The target is an FHA domain-containing protein from Betaproteobacteria.

Target sequence: MSKITITLDDEPVRDVQLVKERTTLGRRPFNDVVLENLAVSGQHACLIQHDLQVLIEDLDSTNGTYVNGRSVKKQKLQNGDTVEIGKFKIKFVDESESEDEAAGPQGLTVSAGFPESAGRSDPSAVLQGYIKVVSGAAIGRELPLTKTVTTFGKPGVAVAAITRSDDNYFVHHVEGVDAPLLNGTAVGKALTPLQPGDQVTLNGTILQFFQR

Starting minibinder: SSKYYNILFFFSMEDLNNPEPMEPEIYSDEEISEEEYDRLFREAYRLAQRILEKVRRLLEELRRQ

Computed backbone of the complex, before any changes:
């Protein structure tokens, strides 16, 4: 019987045994696993058990569902994988695989058994844009740019936005007296292309754009 | 509007009509109260809605060039 171990801010929340074919995860109380946090969609994701394999499927959530740091739509989970939903970290533990190692053939958990993107090698996820904070209070934080628009800064003071379009990324100035600087050059209200390695400075904070 | 704290937020959005609120990641040099956190969240959310409307126009302008 597989289980998930849920933590929030490195503190244990609970363990949940996966006893149903479909186990829903979300903020609203009708979910099988209720994740009470505003960063979690009401119906965020589900775990699907089939033939001793477990998949995670994102249900068009606002913030996305991540497996081992990569955004996924639907992906088979392996023992020890970490699913991120909002600020919750959900470790998948395949106790049946550990307890049923003698039944390894039934535990054929290869991705080839499911019609999905080639497991963890989603081409769009491979070329994913990221922002890394290289100065200030959030130094070291890497954020995947998985949505159409990602805003950053300080509301009412200085805000910029990064827009994703056709696997290209653009930055523009949203509000505030101080414009963002792209490699030291001020950015206006029109979309300005970002390239891997570019630095964006806003209100004293330095961010670096990557693709990987 | 005139807060001088070193606050950094990140807020990502796909669809203005999503009924579920999205919580931004907020980083601060000082601990902020739960009330201040809620206020910043509301401001970020309202700002994000305006940005999505504007981004559609900006993308159309980009395609025309």

Every structure and binding change here is a computational prediction, not an experimental observation.

## Mutant 1

What do L8→K, E23→R, E25→L and F41→S do to the binder? Strand residue L8 rests against target V133 and T205, E25 forms a salt bridge with target R141, and helical F41 meets target L38. E23 has no stable partner.

Prediction: The mutant comes out behind. K8 only grazes R141, the salt bridge disappears and S41 scarcely reaches L38. Lost packing and charge pairing probably both matter.

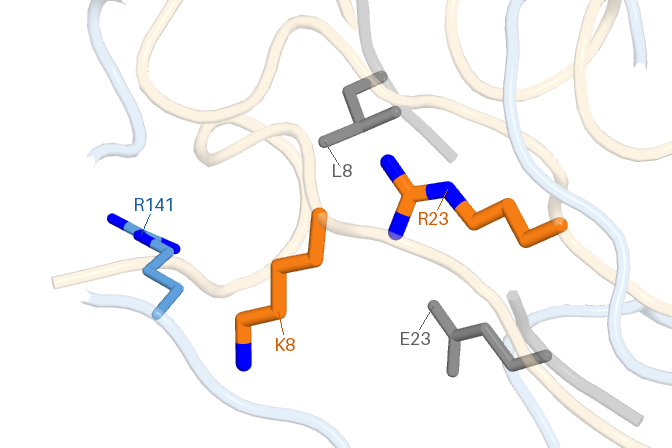
L8→K and E23→R with target R141; close-ups show old side chains gray, new ones orange and target residues blue. Each close-up shows one of several predicted models, with close polar atoms joined by dashes; the description keeps to bonds found in a majority of the models.

## Mutant 2

How do I7→V and F10→T fare? Loop residue I7 touches target K154, while F10 sits against the target's hydrophobic patch of I131, V133, L143 and F152.

Prediction: Both together are tolerated. V7 gains a backbone hydrogen bond with target G153, and T10 meets target T150. Binder L8 moves onto L143 and F152, perhaps replacing the missing ring.

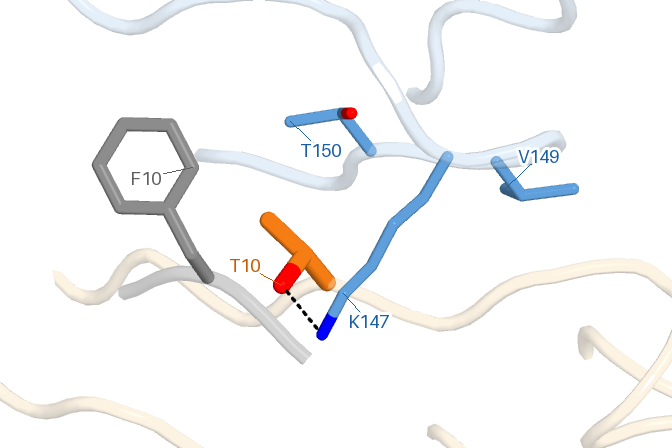
F10→T with target K147, V149 and T150.

## Mutant 3

What about S12→H and M13→V in the strand? S12 touches target K147 and hydrogen-bonds to T150; M13 lies against target V149 and pairs with its backbone.

Prediction: Little changes. H12 keeps the T150 bond, and V13 bonds to the backbones of T148 and V149. Such pairing needs no particular side chain, which may explain the tolerance.

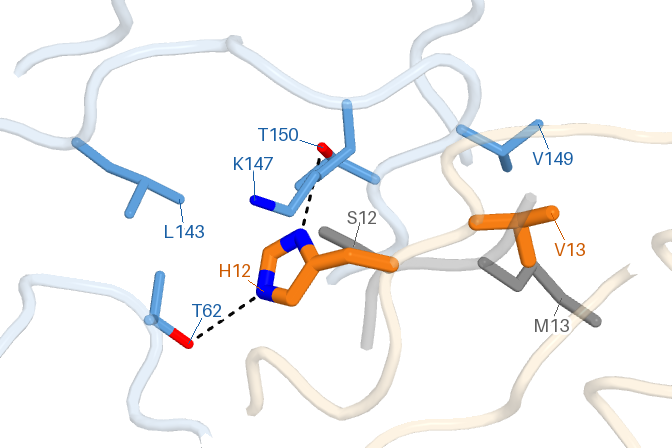
S12→H and M13→V with target K147, V149 and T150.

## Mutant 4

What follows from L8→N, E23→I, E25→Y and E43→F? L8 contacts target V133 and T205, and E25 pairs with target R141. E23 has no regular contact, and helical E43 brushes target P155.

Prediction: A large loss, with no reliable placement of the binder. New contacts cannot be read, although this mutant, like the first, removes both a hydrophobic side chain and a salt bridge.

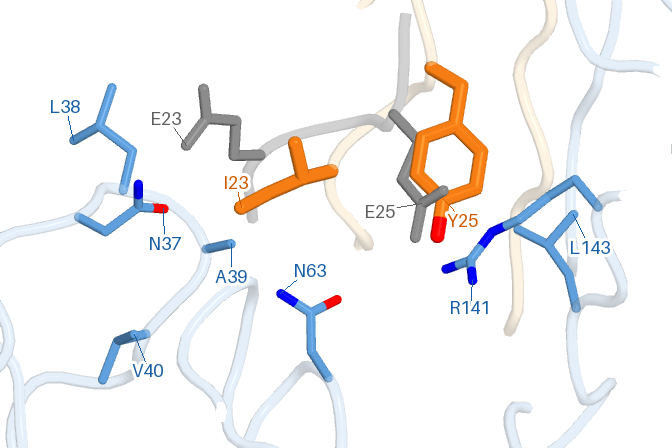
E23→I and E25→Y overlaid on the earlier pose, with target N37, L38, R141 and L143.

## Mutant 5

How does E14→Y with I51→V compare? E14, late in the strand, touches target K147 and hydrogen-bonds to T148. Helical I51 leans on target T151 and V174.

Prediction: This pair is advantageous and becomes the working design. V51 keeps the same partners, while Y14 covers target V149 and T151 and bonds to the backbones of T148 and V149.

The strand appears to slide by one residue: binder F11 inherits the hydrophobic patch, F10 pairs with target G153, and F9 reaches target T205. This new register may be the benefit, though neither mutation is tried alone.

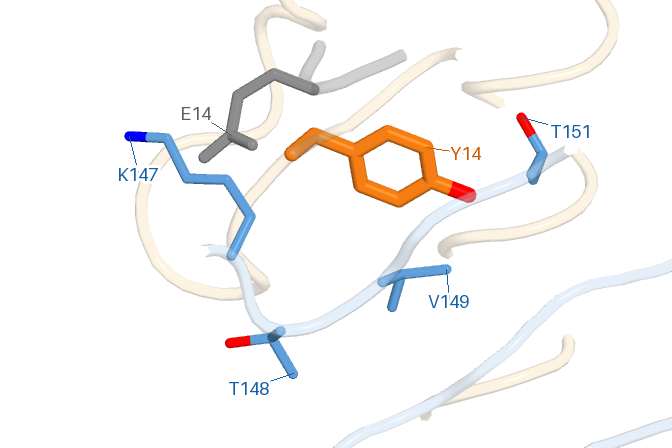
E14→Y with target K147, T148, V149 and T151.

## Mutant 6

Where do L8→E, F9→N, E23→H and L47→R lead? L8 now touches target K154, and F9 nestles among target F152, G153, L202, T205 and L207. E23 grazes target R27; helical L47 meets target V159.

Prediction: They are expected to hurt badly. E8, N9 and H23 find no lasting partners. R47 gains a salt bridge with target E175, apparently too little to offset the lost hydrophobic packing.

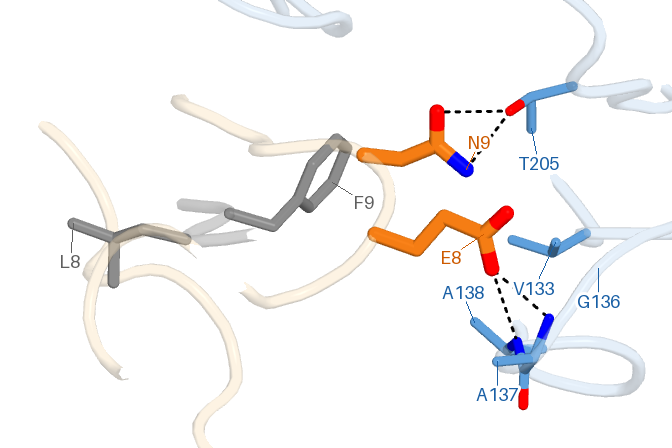
F9→N and L8→E with target V133, A137 and T205.

## Mutant 7

What is the effect of M13→L and D15→G? M13 lies against target K147 and T150. D15, just beyond the strand, forms a salt bridge with K147 and hydrogen bonds with target T148.

Prediction: The result is a loss. Both replacements make only glancing contact, and binder S12 loses its backbone bonds to target T151. Removing the aspartate plausibly loosens this end of the strand.

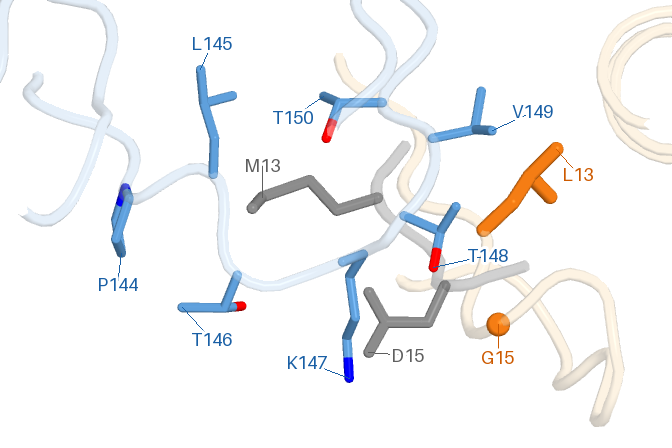
M13→L and D15→G with target K147, T148 and T150.

## Mutant 8

And F9→Y with F11→M? F9 contacts target F152, G153, L202, T205 and L207, while F11 covers target I131, V133, L143 and F152.

Prediction: The mutant finishes about level. Y9 pairs with target G153 and reaches P155 and V159; M11 bonds to the backbone of target T151. The strand seems to return to its starting register, trading one set of contacts for another.

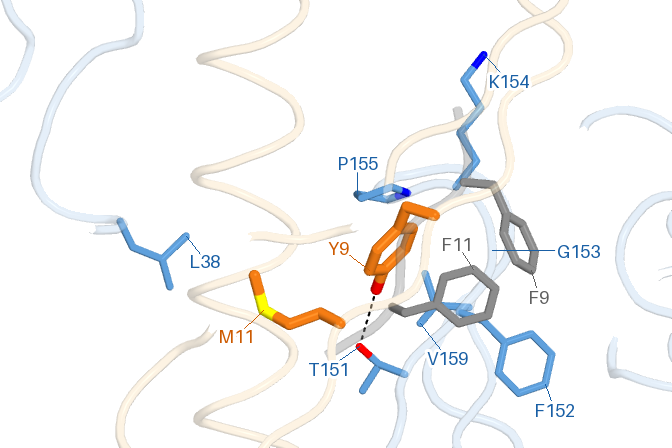
F9→Y and F11→M with target T151, G153, P155 and V159.

## Mutant 9

What happens with F10→G, F11→Y, E23→W and V55→H? F10 bonds to target G153 and touches K154 and P155, and F11 occupies the hydrophobic patch. E23 skims target R27; helical V55 meets target V149 and T163.

Prediction: The combination is severely damaging. G10 makes only faint contact, and Y11 leaves the patch for target T151. W23 finds target N37, and H55 keeps the valine's partners. Disruption of the strand's aromatic center is the likeliest cause.

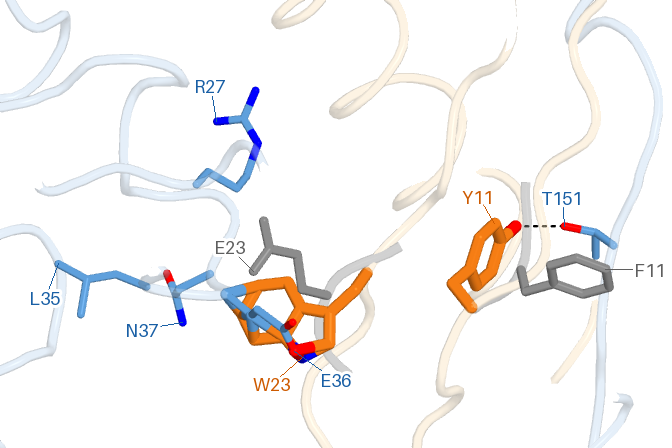
F11→Y and E23→W with target R27, N37 and T151.

## Mutant 10

Do S1→T and L58→Q matter? S1 has no persistent contact, while helical L58 sits against target H172 and L191.

Prediction: The mutant falls behind. T1 remains free. Q58 keeps L191 and hydrogen-bonds to the backbone of target K189, but loses H172, suggesting that leucine's nonpolar packing is worth more than the new bond.

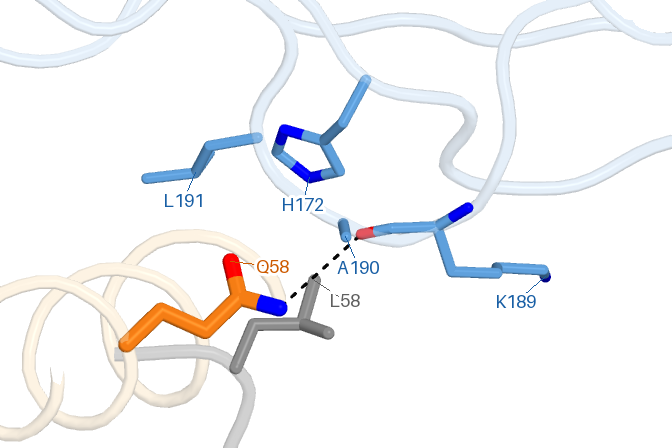
L58→Q with target H172, K189 and L191.

## Mutant 11

How does the helix take V55→F and L58→P? V55 contacts target V149 and T163, and L58 contacts target H172 and L191.

Prediction: These are expected to hurt. F55 takes over H172 and L191, while P58 has no stable contact. Proline lacks the backbone NH that a helix uses for hydrogen bonding, so distortion may add to the lost packing.

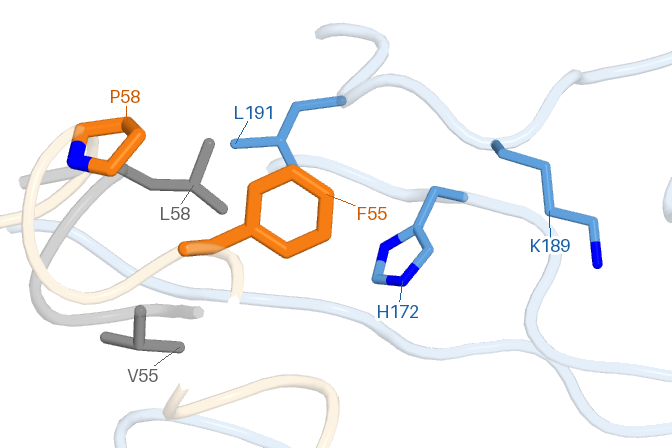
V55→F and L58→P with target H172, K189 and L191.

## Mutant 12

What comes of F10→E, F11→W, Y14→W and Y27→D? F10 lies along target G153 to P155, F11 covers the hydrophobic patch, and Y14 rests on target V149 and T151. Y27, in the second strand, touches target A138 and hydrogen-bonds to R141.

Prediction: The mutant comes out far behind, and its position on the target is uncertain. Replacing four interface aromatics at once may be too disruptive, but none can be singled out.

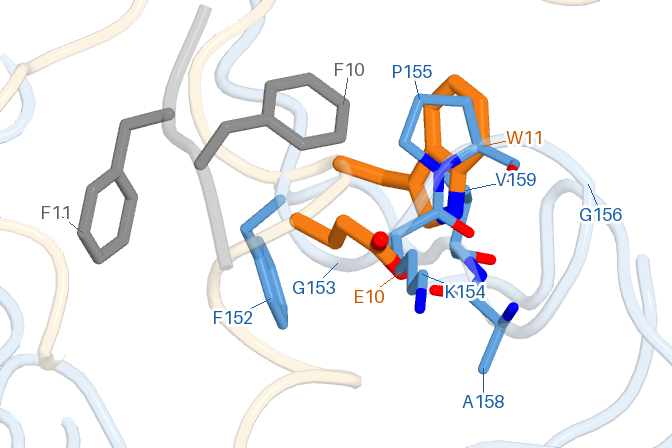
F11→W and F10→E overlaid on the earlier pose, with target F152, G153, P155 and V159.

## Mutant 13

What do I7→V, F9→W, M13→L and I26→R bring? I7 brushes target N203 and T205, F9 sits among target F152, L202, T205 and L207, and M13 meets target K147 and T150. I26 has no regular partner.

Prediction: A loss. W9 and L13 pair with the backbones of target G153 and V149, as in the starting register. V7 is free, and R26 makes a backbone-mediated hydrogen bond to target R141. Tryptophan may fit the phenylalanine's site poorly.

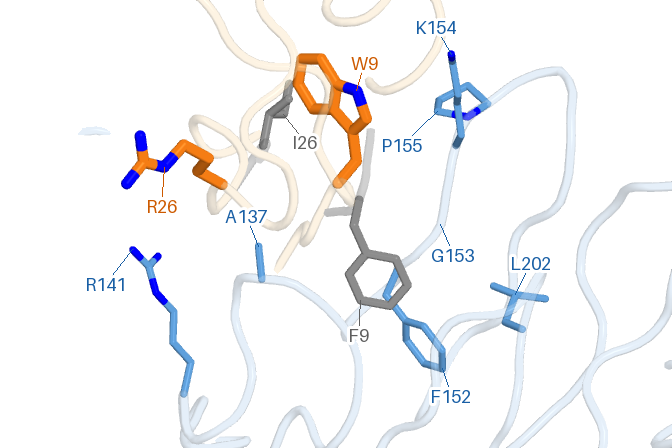
F9→W and I26→R with target R141, F152, G153 and L202.

## Mutant 14

How about M13→F, I26→V, E31→P and L52→A? M13 touches target K147 and T150; the other three make no sustained target contact.

Prediction: A large gain makes this the working design. F13 keeps both partners and adds target L143, while binder Y4 and I7 reach target P155. The ring plausibly extends hydrophobic coverage. V26, P31 and A52 stay off the interface but could help through the fold, so credit remains unassigned.

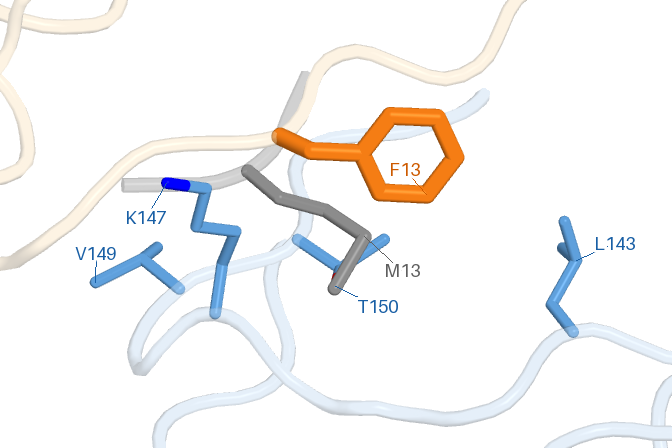
M13→F with target L143, K147 and T150.

## Mutant 15

What changes with F10→L and S12→V? F10 spans target T151, F152, G153, P155 and V159, pairing with G153's backbone. S12 pairs with target T151.

Prediction: The pair is strongly damaging. Both backbone pairings survive, but L10's packing shrinks to P155, which binder Y4 and I7 no longer touch. This register seems to need the broad ring, although V12 may contribute.

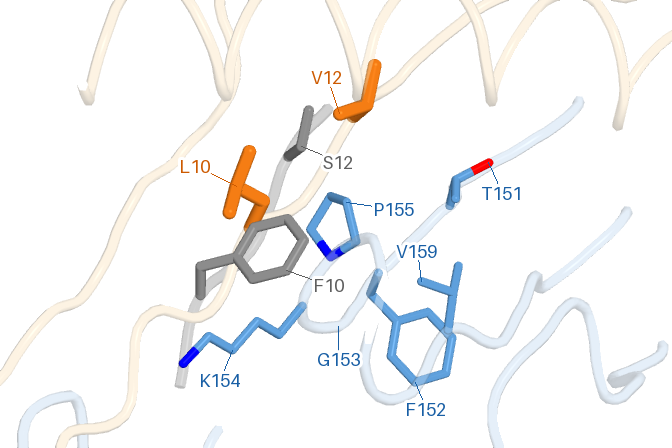
F10→L and S12→V with target T151, G153, P155 and V159.

## What this target wants

Mutant 14 is the best overall, predicted to be far ahead of the start. It carries M13→F, E14→Y, I26→V, E31→P, I51→V and L52→A.

Final sequence: SSKYYNILFFFSFYDLNNPEPMEPEVYSDEPISEEEYDRLFREAYRLAQRVAEKVRRLLEELRRQ

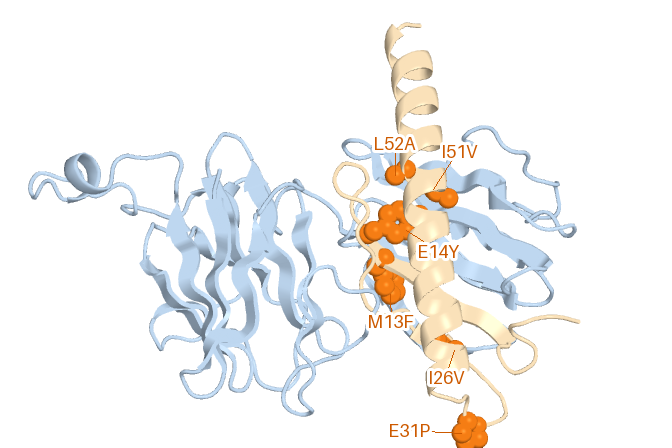
The final complex, with the target pale blue, the binder pale orange and side chains changed from the start as orange spheres.

The predictions favor an aromatic-rich binder strand whose backbone pairs with the target between T148 and G153. Phenylalanines at binder positions 9, 11 and 13 cover the surface around target F152, L143 and L207. Binder F10 reaches target P155 and V159, and Y14 covers target V149 and T151. The strand can slide, so a position's needs depend on its register.

Around it, the favored design keeps acidic D15 and E25 opposite target K147 and R141, and basic R50 opposite target E175. Nonpolar helix residues V51, V55, L58 and L62 meet target V174, T163, L191 and F170, respectively.

The predictions argue against polar replacements for binder L8 and L58, proline at 58, removing the acids at 15 and 25, and shrinking F10 in the final register. Since the mutations always come in groups, these preferences remain inferences.